# A nanobody against the strands of ribosomal protein uL14

An arginine projects from a strand of uL14, a large ribosomal subunit protein from Mesomycoplasma hyopneumoniae, right beside a nonpolar patch of isoleucine and valine. This surface is the target for a nanobody that we follow through a series of substitutions. Every structure and every effect on binding described here is computed, with none measured in an experiment.

Target sequence: MLQELSRLNVADNTGAKIVGVIRNLGGSVKKTSNIGDIVVVSVKKAIPNGMLKEGQVVKALIVRSTYGLRRKNGTHIKFDDNAVVIIKEDGTPRGTRVFGPIAREIREKGYLKIASLAQEVL

Starting nanobody: EVQLVESGGGLVQPGGSLTLSCAASGFTLSSFDMAWYRQAPGKKRELVAYIFTDGEPYYMKSVKGRFTISRDNAKNSVYLQMNSLRAEDTAVYYCAAFNLKREEAYWGQGTLVTVSS

Predicted structure:
């Protein structure tokens, strides 16, 4: 719980820049959001004439977090920001580019298209 | 013809209460998430409350604890109970319906809420 991630950066080229989480779709047991979670978000900031507009509600996948993850080898990976990629209902990206690094857990969870668009998978 | 019609807006004193209603026609609410937005003069429209098809609500921080969103699928309607109203709640309130799977969105024309002494 680290505190619910109330505002997240958007790491794709959909035109949304900042989103706010309104629900984690991991069910009633998920009280906090982290890398690999699907969330329903509202667009808080967007560029003019982008694919997505302020106020719009969409699904997104968390690809980076400052909280990070503990991995099986005992290391802990953390990112410099909290970020999402906007997704369609089938889990594929709505945009065509992914900016910045993403956690390798995204690929391990089967989000292969999103991983292929990222230049760095950590 | 798809319509969302808001009602219940008006003038109310600070600390007072209002109930907004939104009646849907031309589609069945049960497959739609429903929401209330508001837009104050000179400001961006903002999401106030959102209710999912299963009834789970979400509220913006400034209204949590004061406003309650609810839905009645049998009446094809959604409601916003607004309590402890403040001058900053003055805005046009819009009802919206979203089906995220089909990427459908419908909007009402708005109802004015004025909170002033």
């Amino acid at each position: 719980m680290l505190q619910e991630l109330s505002r997240l950066n958007v790491a794709d080229n959909t035109g949304a820049k900042i989103v706010g989480v309104i629900r984690n779709l991991g069910g009633s047991v998920k009280k906090t959001s982290n890398i690999g979670d699907i969330v329903v978000v509202s667009v808080k900031k967007a560029i003019p004439n982008g694919m997505l507009k302020e106020g719009q509600v969409v699904k997104a996948l968390i690809v980076r977090s400052t909280y990070g993850l503990r991995r099986k080898n005992g290391t802990h990976i953390k990112f410099d920001d909290n970020a999402v990629v906007i997704i369609k209902e089938d889990g594929t990206p709505r945009g065509t580019r992914v900016f910045g690094p993403i956690a390798r857990e995204i690929r391990e969870k089967g989000y292969l298209k999103i991983a292929s668009l990222a230049q760095e998978v950590l | 013809e798809v319509q969302l019609v808001e009602s219940g807006g008006g003038l109310v004193q600070p600390g007072g209460s209002l109930t907004l209603s939104c009646a849907a026609s031309g589609f069945t609410l049960s497959s739609f998430d429903m929401a209330w937005y508001r837009q104050a003069p000179g400001k961006k429209r903002e999401l106030v409350a959102y209710i999912f098809t299963d009834g789970e609500p979400y509220y913006m921080k400034s209204v949590k604890g004061r406003f309650t969103i609810s839905r009645d699928n049998a009446k094809n309607s959604v409601y916003l109970q607004m309590n402890s109203l403040r001058a900053e709640d003055t805005a046009v309130y819009y009802c919206a319906a979203f089906n995220l799977k089909r990427e459908e969105a419908y909007w009402g024309q708005g109802t004015l809420v004025t909170v002033s002494s």

Residues are numbered sequentially along each chain, without an antibody numbering scheme. The arginine is target R23, and the patch consists of target I22, V40 and V57. In the starting model, the binder's CDR2 loop covers I22, R23 and V40 and shares V57 with CDR3. Each step modifies the parent sequence, meaning the best design up to that point.

## Around the arginine and the nonpolar patch

Step 1 is E56W/A105Q. Binder E56, in CDR2, lies against target R23 and forms a salt bridge with it, while A105, in CDR3, has no consistent partner on the target. Predicted binding is improved, and both substitutions enter the parent sequence.

W56 gives up the salt bridge but still rests against R23, and binder L47 now meets target I22. Q105 makes no lasting contact. An indole ring can pair well with an arginine's flat, charged end, which may explain the gain, but neither substitution is tested alone.

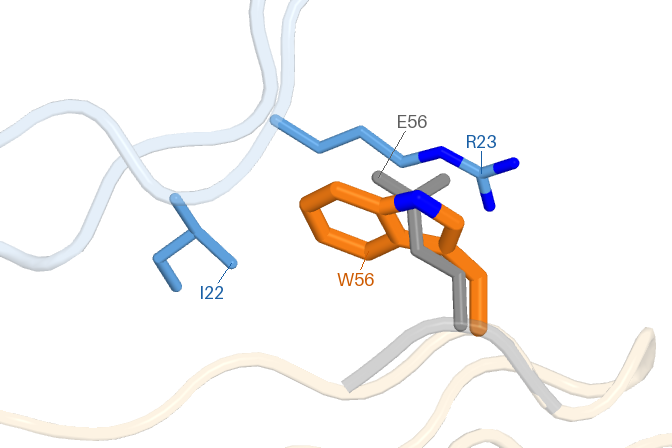
E56W beside target I22 and R23, with the old side chain in gray, the new one in orange and target residues in blue. These views use one predicted model apiece and draw its polar contacts as dashes; the text goes by what most predictions agree on, which may be fewer bonds.

Step 2, Y50A, replaces a CDR2 tyrosine that spans target I22 and V57. The calculation strongly disfavors it, and Y50 stays. The nanobody can no longer be placed reliably on the target, so there are no new contacts to read. Alanine's lone methyl group probably leaves bare much of the nonpolar surface that the ring covers.

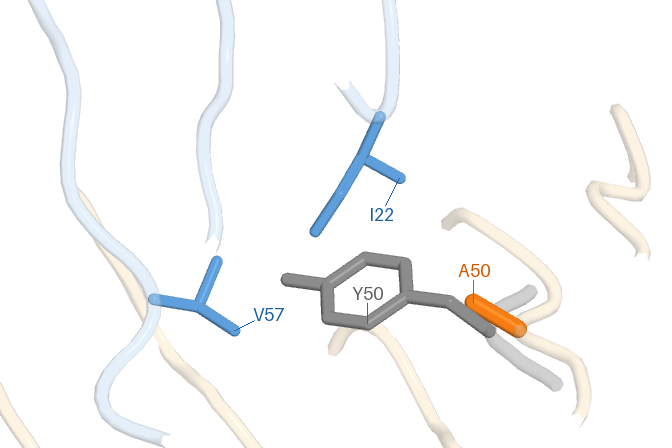
Y50A with target I22 and V57.

## Loop positions in CDR1 and CDR2

In step 3, L29I changes a CDR1 leucine that has no regular contact with the target. Predicted binding is essentially unchanged, and the parent sequence keeps L29. Isoleucine does not engage the target either, and an exchange of similar side chains away from the interface plausibly alters little.

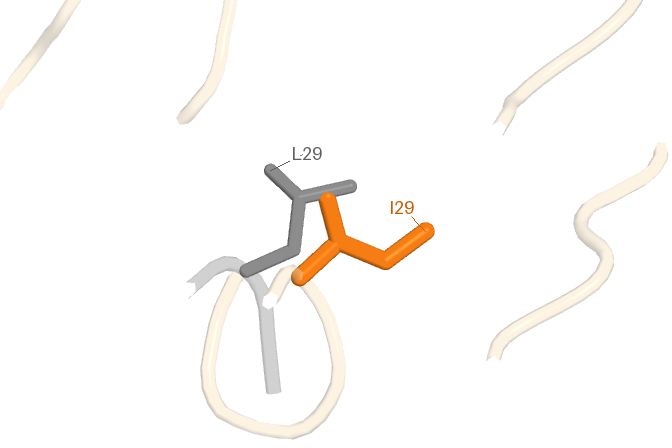
L29I, with no target residue near enough to be drawn.

Step 4 makes P57T in CDR2, where the proline also lacks a stable target partner. This substitution is predicted to stabilize the complex and is carried forward. T57 forms no persistent contact, so the contacts do not explain the gain. Proline restricts the backbone, and removing it might let the neighboring binder residues W56 and Y58 settle more comfortably, but that is conjecture.

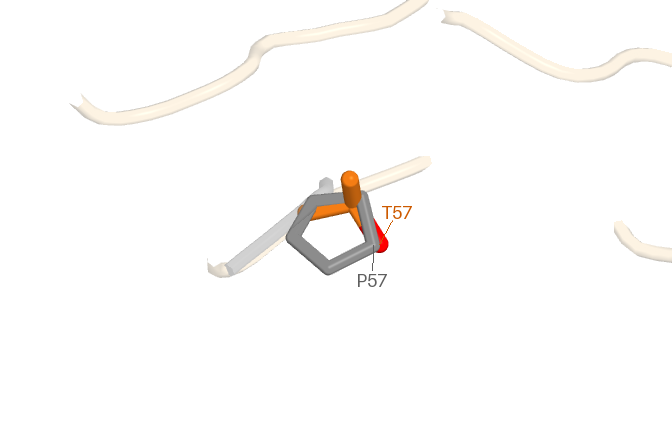
P57T, with no target residue within drawing distance.

## The rings facing I22, V40 and V57

Step 5 is F52H. Binder F52 sits in CDR2 and touches target I22, R23 and V40. Predicted binding is sharply reduced, so the substitution is dropped.

H52 stays against R23 and adds a hydrogen bond to it, but loses I22 and V40, while binder W56 picks up contact with I22. The likely lesson is that a new hydrogen bond from a smaller, polar ring does not repay the loss of nonpolar packing.

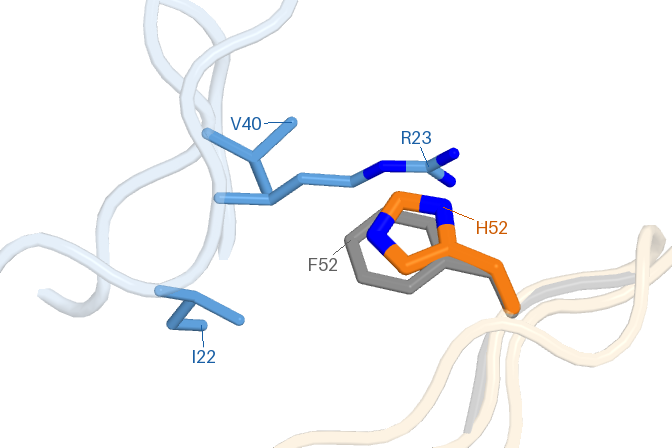
F52H among target I22, R23 and V40.

Step 6, Y50W/F98Y, alters the tyrosine over target I22 and V57 together with a CDR3 phenylalanine that leans on V57. The pair is strongly disfavored by the calculation, and neither is kept.

W50 holds V57 but loses I22, Y98 only grazes V57, and binder W56 again reaches I22. Both new side chains are larger and may crowd the space around V57, although this step cannot divide the cost between them.

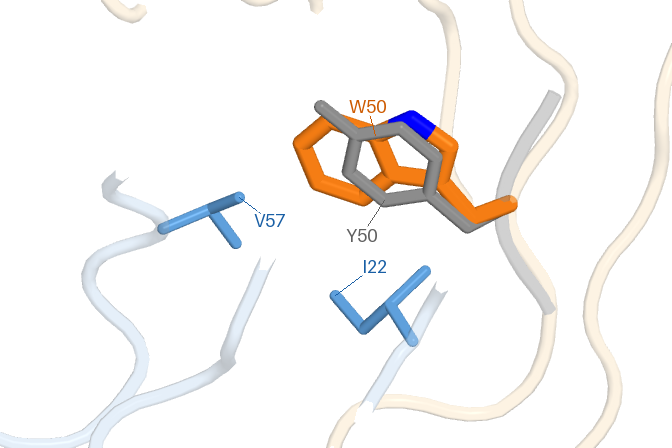
Y50W with target I22 and V57.

Step 7 combines F52I/F98M, exchanging the ring on target I22, R23 and V40 and the ring on V57 for nonaromatic side chains. Together they are predicted to destabilize the complex greatly, and the parent sequence stands. The model yields no dependable arrangement of the two proteins. Both replacements are still hydrophobic, which suggests that shape matters at one or both positions.

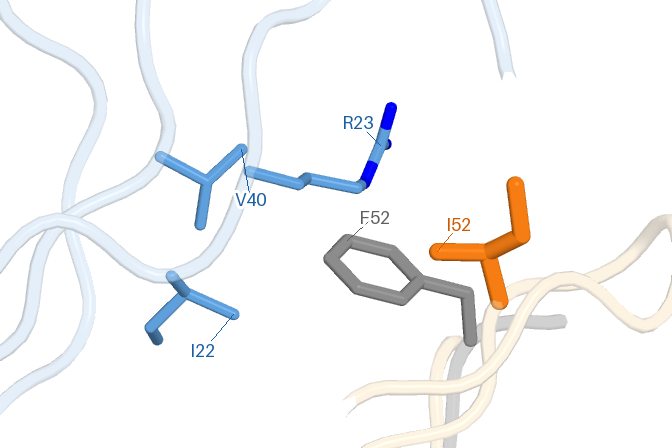
F52I, from the double substitution, with target I22, R23 and V40.

## The salt bridges and their neighbors

Step 8 is D54Q/E103D. Binder D54, in CDR2, forms a salt bridge with target R23, and binder E103, in CDR3, forms one with R94 in a target loop. Predicted binding falls steeply, and both original residues remain.

The shorter D103 still pairs with R94, whereas the neutral Q54 has no sustained hold on the target. That points to the missing charge beside R23 as the likelier cause, though a cost from E103D cannot be excluded.

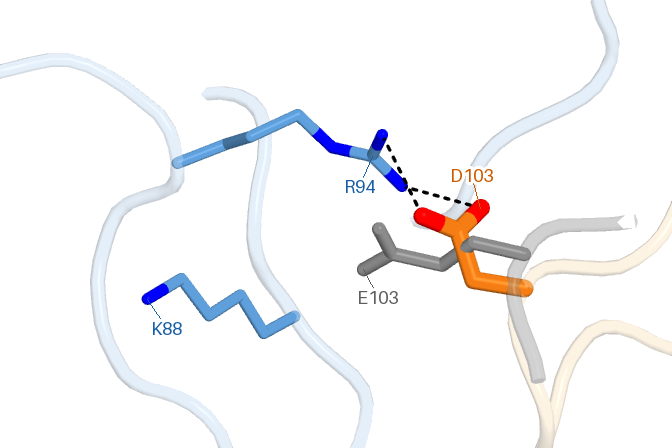
E103D near target K88 and R94.

In step 9, Y58D/E103P replaces a CDR2 tyrosine lying against target L5 and I22, along with the glutamate paired with target R94. The calculation disfavors this variant by a wide margin, and it is set aside.

No trustworthy binding geometry emerges. Aspartate brings charge to a nonpolar contact, while proline removes a salt-bridge partner and constrains the CDR3 backbone. Either could be responsible, or both.

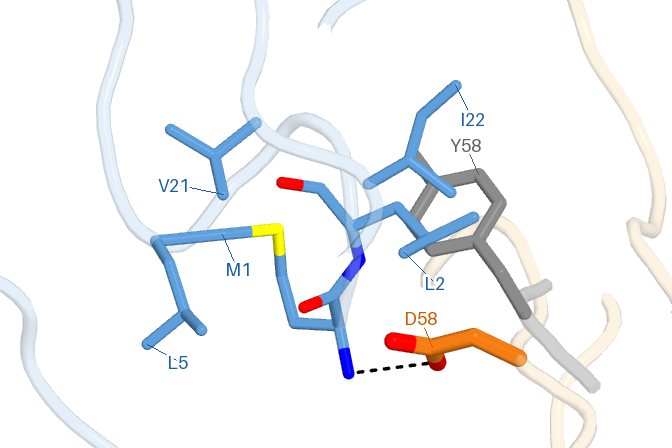
Y58D with target M1, L2, L5, V21 and I22.

## Side-chain shape over the strands

Step 10, L100V, shortens a CDR3 leucine that contacts target V40 and V57 in the parent sequence. Predicted binding is greatly reduced, so L100 is retained. The nanobody's position becomes uncertain in the model. Valine is just one carbon smaller, but it branches closer to the backbone and may be unable to reach the target valines.

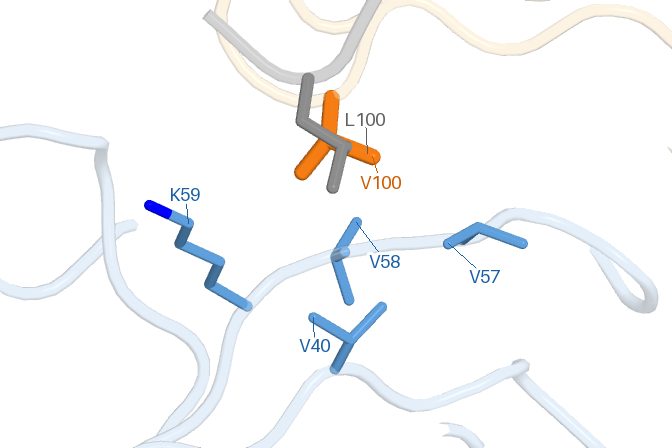
L100V facing target V40, V57, V58 and K59.

Step 11 takes F52I alone, removing the ring that meets target I22, R23 and V40. The substitution is predicted to destabilize the complex severely and is not adopted. Once more the model fails to settle on a binding mode. F52I is thus enough for a large predicted loss without F98M, probably because a short, branched chain cannot reproduce the broad face of a phenyl ring.

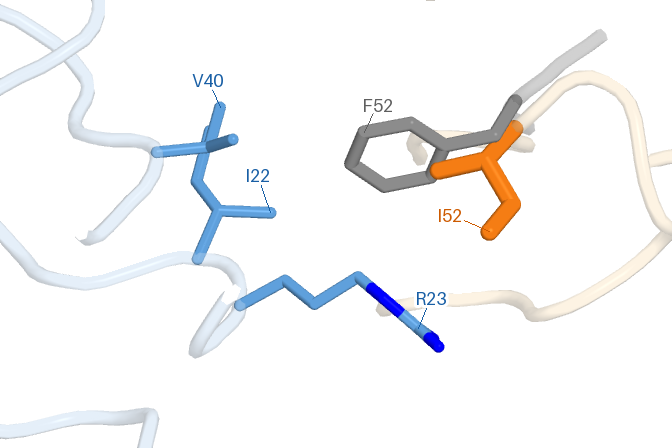
F52I alone, with target I22, R23 and V40.

Step 12, F52R, puts a long, positively charged side chain in place of the same ring on target I22, R23 and V40. It is heavily disfavored by the calculation, and F52 stays. No reliable complex is obtained. An arginine here would probably be repelled by target R23 and poorly accommodated by the nonpolar residues beside it.

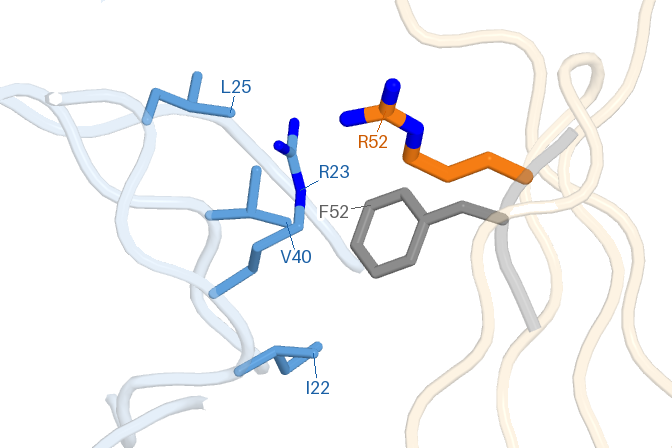
F52R with target I22, R23, L25 and V40.

Step 13 is Y50I, at the tyrosine bridging target I22 and V57. Predicted binding is reduced, though less than with alanine, and the parent sequence is kept. I50 only brushes I22 and loses V57, while binder W56 gains contact with I22. A medium-sized hydrophobic group seems to fill part of the space without matching the span of tyrosine.

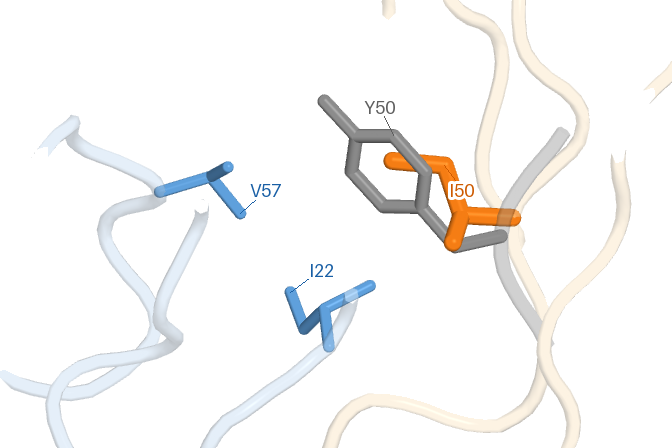
Y50I with target I22 and V57.

## Binder position 54 and target R23

Step 14, D54E, lengthens the binder aspartate that forms a salt bridge with target R23. Predicted binding is about the same, so D54 remains in the parent sequence. The new glutamate makes the same salt bridge, suggesting that this pairing can absorb an extra methylene group.

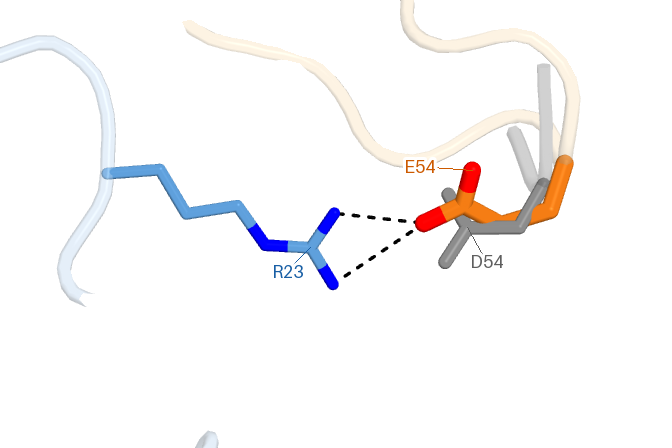
D54E beside target R23.

Step 15, D54N, turns that partner of target R23 into an amide of nearly identical size. The complex is predicted to be much less stable, and the substitution is discarded.

N54 keeps no regular contact with the target. Both acids tried here pair with R23, and neither amide does, so negative charge appears to matter more than length. This also supports the reading that D54Q contributes to the loss in step 8.

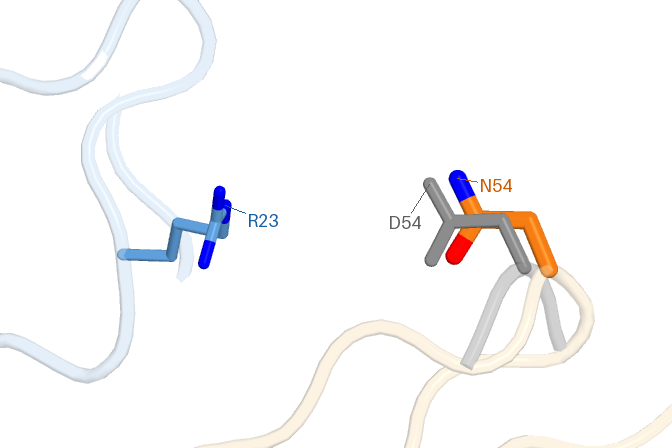
D54N beside target R23.

## Around target V57

Step 16 is F98I, at the CDR3 phenylalanine resting on target V57. The calculation favors it, and I98 joins the parent sequence.

Isoleucine preserves the V57 contact, and other binder residues gain new ones. Framework Y37 hydrogen-bonds to target S42, L100 reaches target V58, and Q105, present since step 1, hydrogen-bonds to the backbone of target G55. The smaller side chain may let the surrounding surfaces draw closer together.

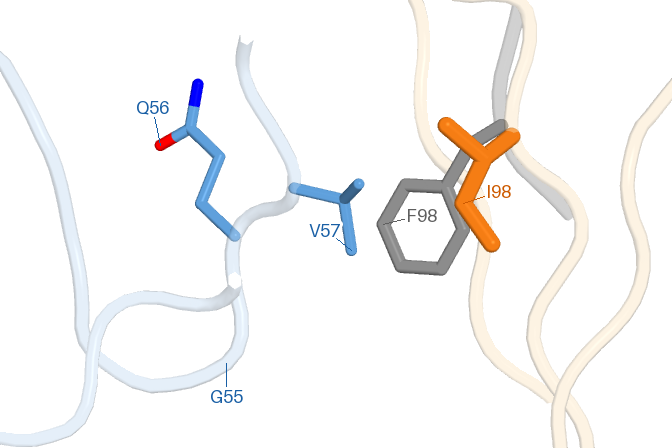
F98I with target G55, Q56 and V57.

Step 17 applies Y50W to this parent sequence, enlarging the ring that covers target I22 and V57. Predicted binding is reduced, and Y50 is retained.

W50 touches V57 but not I22, and the nanobody moves on the target. Binder Y37 loses its hydrogen bond to S42, I98 leaves V57, and L100 leaves V40. The indole is probably too bulky to fit without displacing its neighbors.

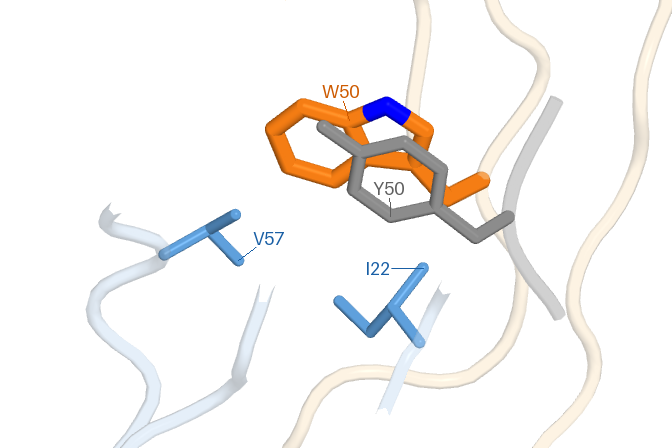
Y50W as a single substitution, with target I22 and V57.

## The interface as a whole

The best design in the series carries E56W/P57T/F98I/A105Q, and its predicted binding is greatly improved over the start. Its interface is modelled with confidence. In that model, binder Q105 hydrogen-bonds to the backbone of target G55 and V57 and lies against Q56.

Final nanobody: EVQLVESGGGLVQPGGSLTLSCAASGFTLSSFDMAWYRQAPGKKRELVAYIFTDGWTYYMKSVKGRFTISRDNAKNSVYLQMNSLRAEDTAVYYCAAINLKREEQYWGQGTLVTVSS

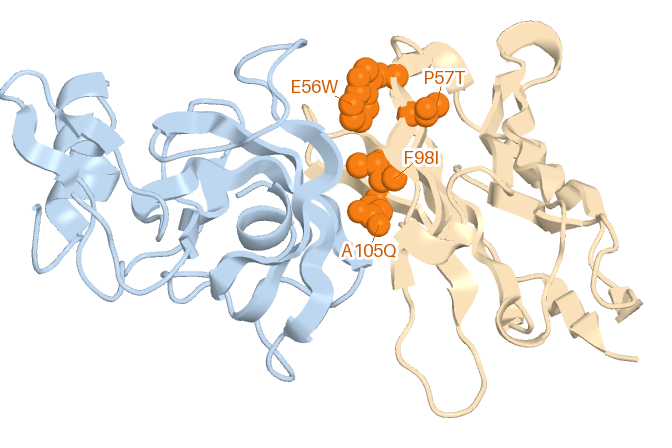
The whole final complex, with the target in pale blue, the binder in pale orange and side chains that differ from the start as orange spheres.

The predictions favor a binder that covers target I22, V40 and V57 with closely fitted side chains: tyrosine at binder position 50, phenylalanine at 52 and leucine at 100. At 98 they prefer isoleucine to phenylalanine, so the best size has to be judged position by position. Beside target R23, they call for a negative charge at binder position 54, from either aspartate or glutamate.

Binder W56 and Q105 are favored as a pair, and threonine is preferred to proline at 57 without a clear structural reason. Binder Y58 on target I22 and E103 on target R94 are sensible to keep, although they are changed only in double substitutions. The framework also takes part, with binder Y37 and W107 at target G55 and binder K44 paired with target E54, but these positions are untested.

The changes to avoid, according to the calculation, are neutralizing binder position 54, shortening 100, moving to a much smaller or bulkier side chain at 50, and trading the phenyl ring at 52 for a polar, branched or positively charged group.